Designing a minibinder against a Vibrio UPF0231 protein

The target is the UPF0231 protein CAG55_06610 from Vibrio.

Target sequence: MEYQFIRNTLLGQYSVRCEMGFEVIARWLQDEIAAECTKIDQVMHLIKLAQQQPNQEQYLVGQEISLLIQGDEVTIQENILLQEQELLSDEAFGFYDCESFAQCGLDDFQQLLVGWRKFVTER

Starting binder: NHHHHLTKETKKQKKKKKKKKKKLAKLLIIATTFIIIKIIKKYKKIQGQLKAVINMKNGDKSTIEDLKDQLFQLAKRLKYYRKRLKMAKAMQ

The two are predicted to dock like this:
Amino acid sequence: MEYQFIRNTLLGQYSVRCEMGFEVIARWLQDEIAAECTKIDQVMHLIKLAQQQPNQEQYLVGQEISLLIQGDEVTIQENILLQEQELLSDEAFGFYDCESFAQCGLDDFQQLLVGWRKFVTER
Amino acid sequence: NHHHHLTKETKKQKKKKKKKKKKLAKLLIIATTFIIIKIIKKYKKIQGQLKAVINMKNGDKSTIEDLKDQLFQLAKRLKYYRKRLKMAKAMQ
């Protein structure tokens, strides 16, 4: 998974761009985690737990986008998809898009978070 | 009576599933509509920021390109959620 971090000094903002297929991961990192070191460290802790205890799921519920780690697979998805599955169960739409759902390897995800932490704490 | 009992449960089960589906479709319509409203509001905010940056004497080309990409991504998301809203309304 390729990605780019953008520092917008004019607007005082950070932006994340991911390659096609991973747009929701970029939005999650940018909007749910942002530059808050406490949240970054919380996610880094979940990654370490997943590496140490791969038979246990790790999750973090966001305002709009949630994180799930199962073994070495990371899932980032919008909460409306979880609500759809709970409410409709057998009749869920089954239409997923990179706008609402993405998966990546745990090692790639860890590198993303390490890179993001460095980017937001350094100039 | 065995046949009569089976017929009553099947008909009752179909009615219950239909009512549940309509109620859940309404909840999905509401949730999806809120997401669309948020996307439109953010789109208008980014448009305002882009207009302001373009009008600056030393407007940052990197910032302009980033804002244009944000608008593109928001337009993609809006198209996706409008499609999902149409699907939820079709279940109602």

All structures and effects on binding described here are computed, and none has been tested by experiment.

Arg77, in the binder's second helix, rests against the target's Arg27, placing two positive charges close together. What happens with R77H? Predicted affinity decreases sharply, and the model cannot place the variant reliably. Histidine should ease the repulsion, so the arginine's reach or charge may matter in a way its contacts do not reveal.

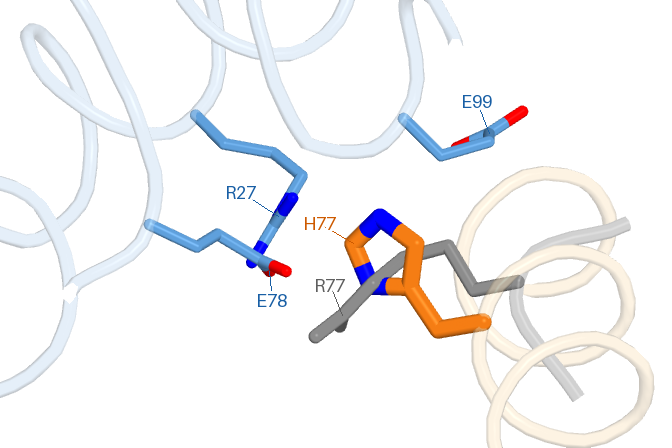
The R77H edit near target Arg27, Glu78 and Glu99, with the old side chain in gray, the new one in orange and target residues in blue. Here and below, any dashes link polar atoms that lie close in one sampled model; the text goes by what most predictions agree on, which may be fewer bonds.

In the first helix, binder Lys42 only grazes target Asp31. How does K42L fare? It is expected to hurt, and the binding arrangement becomes uncertain. Opposite charges attract even without close contact, and leucine probably forfeits that attraction.

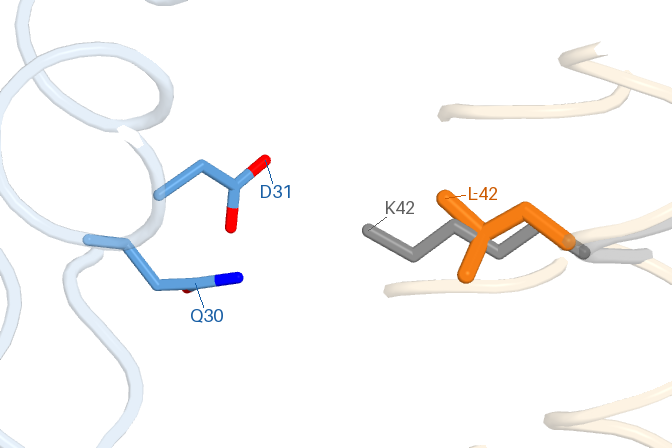
The K42L edit with target Gln30 and Asp31.

What about Q70L, where the second helix's glutamine brushes target Ser15? Predicted affinity decreases, with no dependable pose to inspect. Leucine cannot hydrogen bond through its side chain, which may be a handicap beside a polar surface.

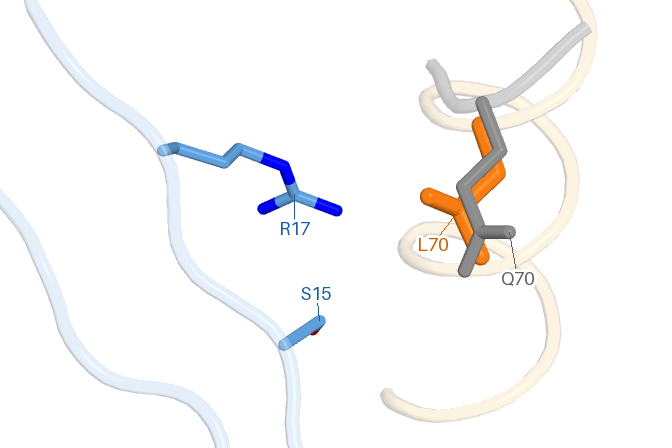
The Q70L edit with target Ser15 and Arg17.

Farther along that helix, binder Met87 lies against target Phe93. What does the branched side chain of M87I do? Predicted affinity holds steady. Isoleucine meets target Leu88 and Phe95 instead, while a few packing contacts elsewhere lapse. This hydrophobic patch seems to accommodate either shape. With no gain, the starting binder remains the working design.

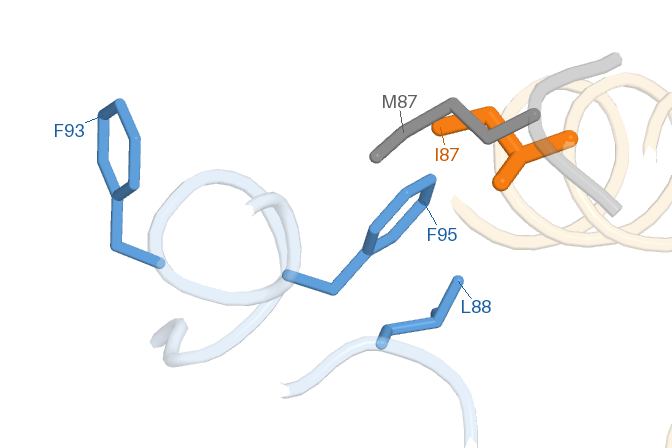
The M87I edit with target Leu88, Phe93 and Phe95.

Binder Leu28, on the first helix, sits against target Glu84 and Leu88. What follows from L28D? The edit is expected to hurt, and no convincing complex emerges. Aspartate offers little hydrophobic surface and brings a negative charge toward a glutamate, either of which could explain the loss.

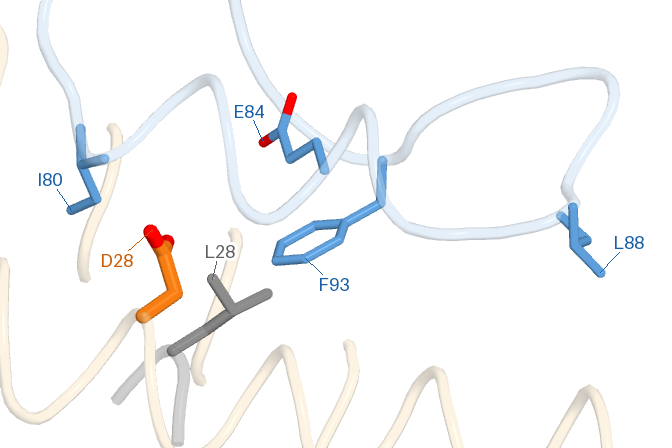
The L28D edit with target Ile80, Glu84, Leu88 and Phe93.

Earlier in the same helix, Lys20 has no lasting contact with the target. Does K20H make a difference? Predicted affinity is essentially unchanged, and histidine finds no steady partner either. Elsewhere, binder Leu28 trades target Leu88 for Ile80, binder Lys21 stops packing against target Glu91, and binder Met91 reaches target Leu87. These shifts appear to carry little net weight.

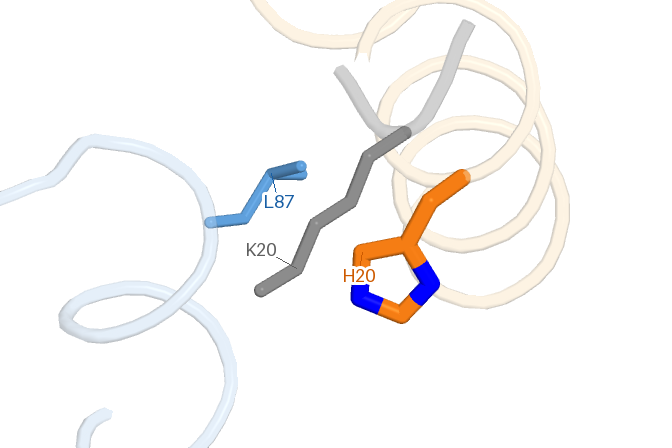
The K20H edit with target Leu87.

Leu27 of the first helix also lacks a steady partner on the target. What comes of the longer side chain in L27M? It is expected neither to help nor to hurt. Methionine skims target Gln83 and Leu87, and binder Leu28 and Ala31 settle against target Ile80. Such glancing contact presumably buries too little surface to matter.

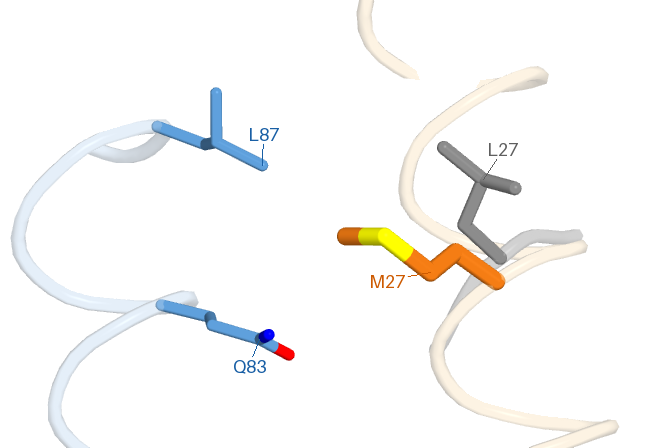
The L27M edit with target Gln83 and Leu87.

On the second helix, Tyr81 forms a hydrogen bond with target Glu78. How does the binder respond to Y81M? Predicted affinity stays about level. Methionine only brushes target Glu78 and Ile80, but binder Arg84 gains a salt bridge to that same glutamate, perhaps making up for the missing hydrogen bond.

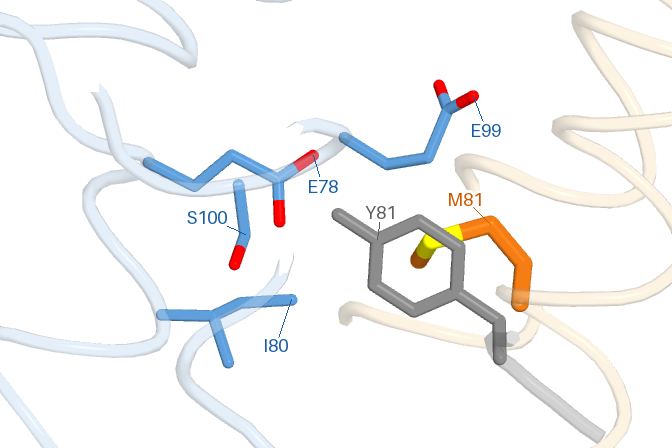
The Y81M edit with target Glu78, Ile80, Glu99 and Ser100.

Return to binder Gln70 and its light contact with target Ser15. What if Q70E keeps the shape but adds a charge? Predicted affinity decreases, and the pose is again uncertain. Since both leucine and glutamate fall short, the neutral amide may be what counts: it can donate a hydrogen bond, which neither replacement normally does.

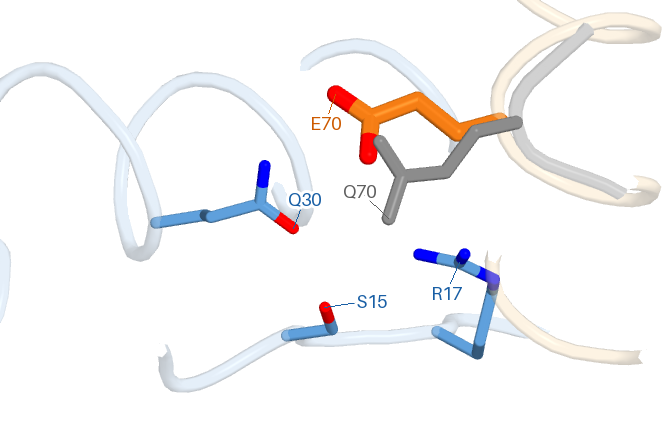
The Q70E edit with target Ser15, Arg17 and Gln30.

Near the start of the second helix, Leu67 leans on Leu11 in a target loop. What is the effect of shortening it with L67V? Predicted affinity hardly moves. Valine touches both Leu10 and Leu11 of the target. Among other shifts, binder Ile46 reaches target Leu11 while binder Met56 leaves target Leu10, so the loop seems to exchange one comparable set of hydrophobic contacts for another.

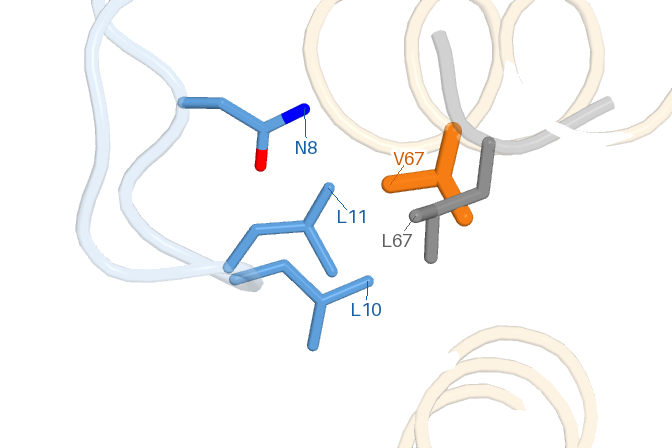
The L67V edit with target Asn8, Leu10 and Leu11.

Binder Ile35, in the first helix, makes only marginal contact with target Ile80. Does I35V matter? No real change in affinity is predicted. Valine loses that contact, and binder Tyr81 packs against the target isoleucine instead. The deleted methyl group was probably contributing little.

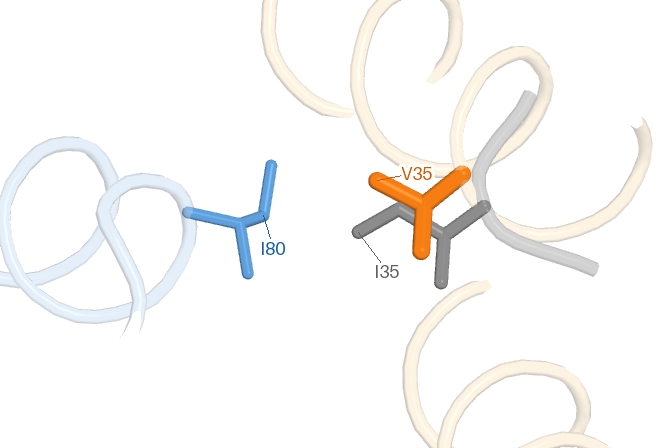
The I35V edit with target Ile80.

One turn along, binder Lys38 forms a salt bridge with target Glu64. What does reversing the charge with K38D do? It is expected to hurt badly, and the model no longer settles on a trustworthy pose. The likely cause is that an attraction becomes a repulsion between two acidic side chains.

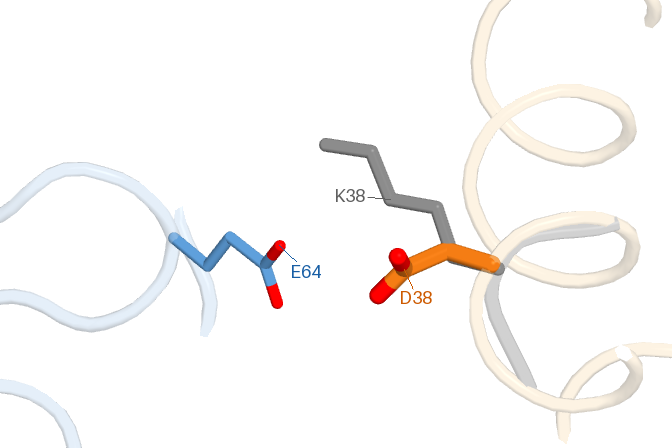
The K38D edit with target Glu64.

Consider binder Arg77 again, lying against target Arg27. How does R77M, with a long but uncharged side chain, compare? Predicted affinity drops steeply, and the placement is unreliable. Two quite different replacements have now removed the like-charge pairing at great cost. Arginines can stack their flat ends, and this largely acidic target may welcome a positive charge, though neither explanation is established. The working design is still the starting sequence.

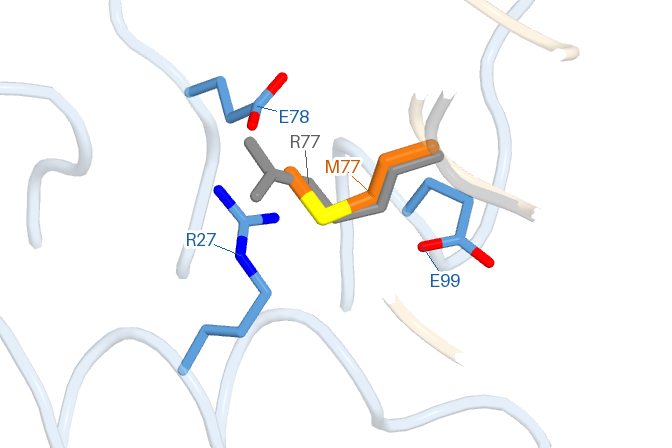
The R77M edit with target Arg27, Glu78 and Glu99.

Asp69, on the second helix, both packs against and forms a salt bridge with Arg17 on a target strand. What happens with D69Y? Predicted affinity increases, and this variant becomes the working design. Tyrosine gives up the salt bridge but keeps the packing. An aromatic face can interact favorably with arginine's positive charge, and may be worth more here than an ion pair competing with water. Binder Lys21 also gains contact with target Leu87, while the other shifts resemble those in variants that made no difference.

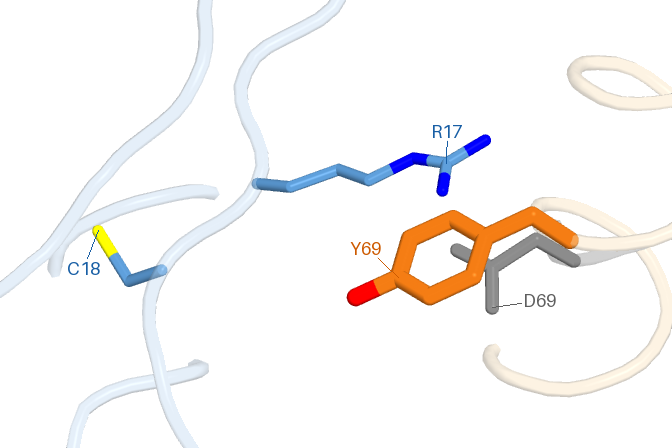
The D69Y edit with target Arg17 and Cys18.

With binder Tyr69 now resting on target Arg17, what does Y69L do? It is expected to hurt, so tyrosine stays. Leucine still touches the arginine, but binder Asp66 loses its packing on target Ile6, and binder Tyr80 its packing on target Glu99. Taken with the aspartate result, this suggests that tyrosine's broad aromatic ring offers something that simple hydrophobic contact does not.

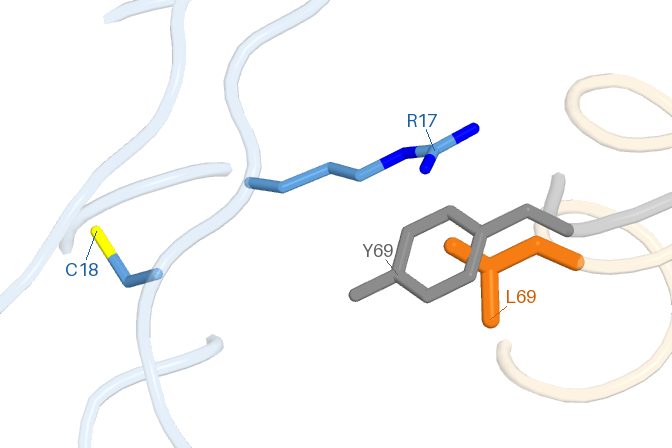
The Y69L edit with target Arg17 and Cys18.

Binder Leu67 still sits against target Leu11. What about L67T, which introduces a small side chain with a hydroxyl? Predicted affinity increases greatly, and the edit joins D69Y in the working design. Threonine packs against target Leu10 and Leu11 and forms a hydrogen bond with target Asn8. The first helix engages the same loop, with binder Ile46 meeting target Leu11, and binder Gln49 touching target Leu10 and hydrogen bonding to its backbone. Valine has nearly the same shape and brought no gain, which points to the hydroxyl, although valine was tried before Tyr69 was present.

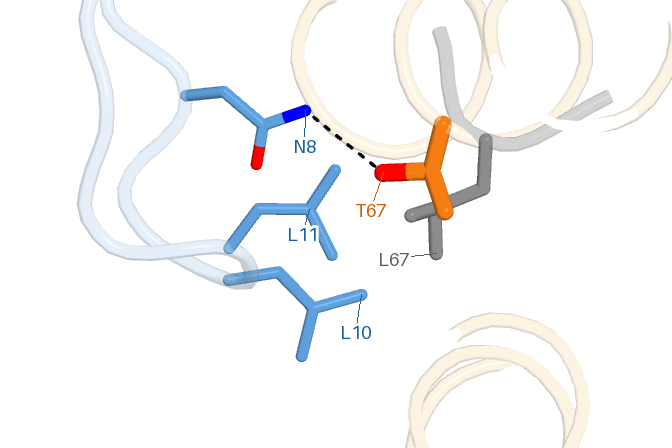
The L67T edit with target Asn8, Leu10 and Leu11.

Lys14 lies early in the binder's first helix, with no consistent target contact. What does K14L change? Predicted affinity stays much the same. Leucine makes no steady contact either, so the position is probably too remote for its chemistry to count.

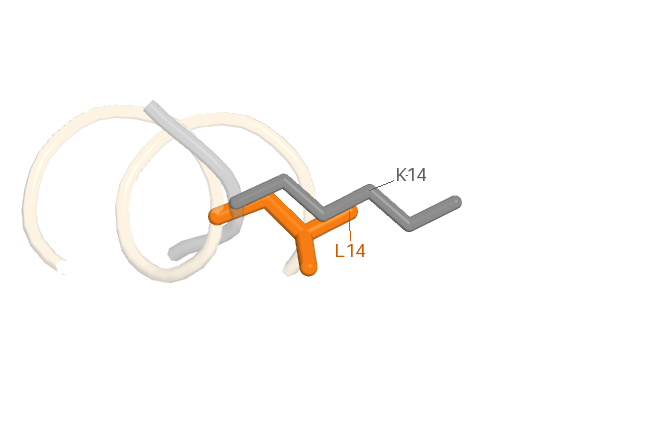
The K14L edit, with no target residue close enough to be drawn.

A turn away, binder Lys17 likewise has no regular partner. How does K17I fare? The predicted effect is negligible. Isoleucine stays clear of the target, and although binder Asp66 loses its packing on target Asn8, this lysine appears dispensable.

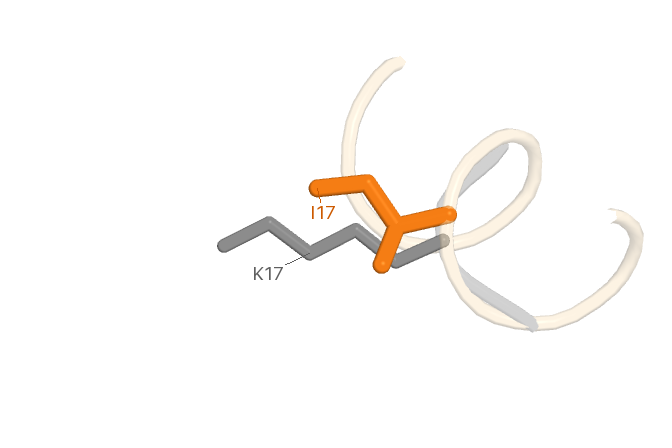
The K17I edit, with no target residue close enough to be drawn.

In the working design, Ala31 of the first helix nestles against target Ile80. What results from the larger, polar side chain of A31Q? Predicted affinity is about the same, so alanine is kept. Glutamine forms a hydrogen bond with target Gln83 in place of the hydrophobic contact, apparently an even trade.

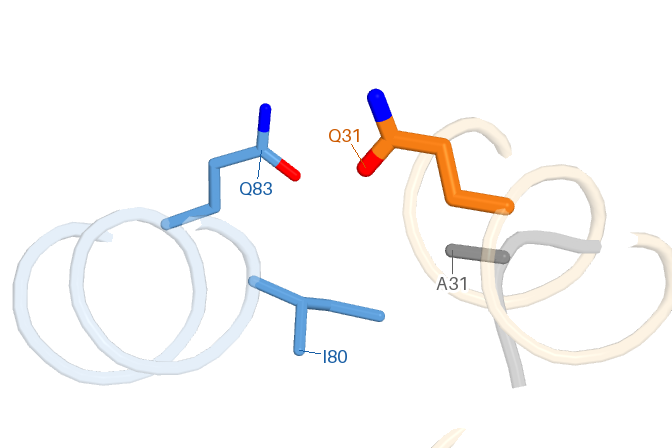
The A31Q edit with target Ile80 and Gln83.

The best design overall carries D69Y and L67T. Its predicted affinity is far higher than that of the starting binder, and its interface is modeled with confidence.

Final binder: NHHHHLTKETKKQKKKKKKKKKKLAKLLIIATTFIIIKIIKKYKKIQGQLKAVINMKNGDKSTIEDTKYQLFQLAKRLKYYRKRLKMAKAMQ

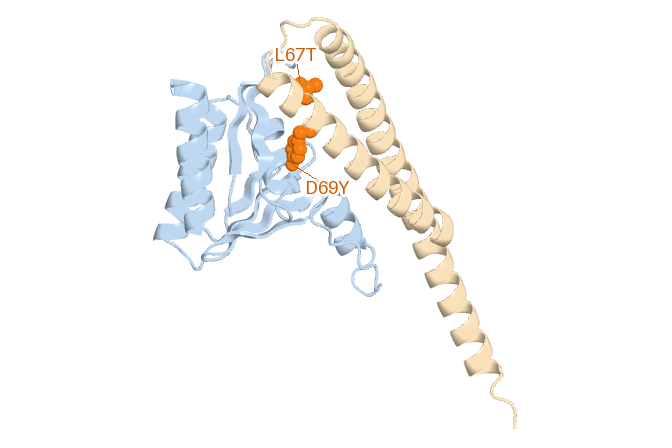
The whole final complex, with the target in pale blue, the binder in pale orange and the side chains that differ from the start as orange spheres.

What, then, does this target want? The predictions favor a small side chain with a hydroxyl at binder position 67, where threonine combines a hydrogen bond to target Asn8 with packing on target Leu10 and Leu11. Binder Ile46, Gln49, Val53, Thr63 and Asp66 help enclose that loop. At binder position 69 they favor tyrosine against target Arg17, and at 70 a neutral amide, which in the final model hydrogen bonds to target Gln30.

They also favor keeping positive charges at binder positions 38 and 42, which end up in salt bridges with target Glu64 and Asp31, and keeping binder Arg77 despite its like-charged neighbor. Binder Lys76, Tyr80 and Arg84 add polar contacts with target Glu23, Glu99, Ser100 and Glu84, though these binder positions were never varied. Hydrophobic side chains at binder positions 24, 28, 87 and 91 cover the target's Leu87, Leu88, Phe93 and Phe95.

The models argue against acidic residues at binder positions 28, 38 and 70, leucine at 42, 69 and 70, and histidine or methionine at 77. The edits tried at binder positions 14, 17, 20, 27, 31, 35, 81 and 87 are predicted to be tolerated, but to add nothing.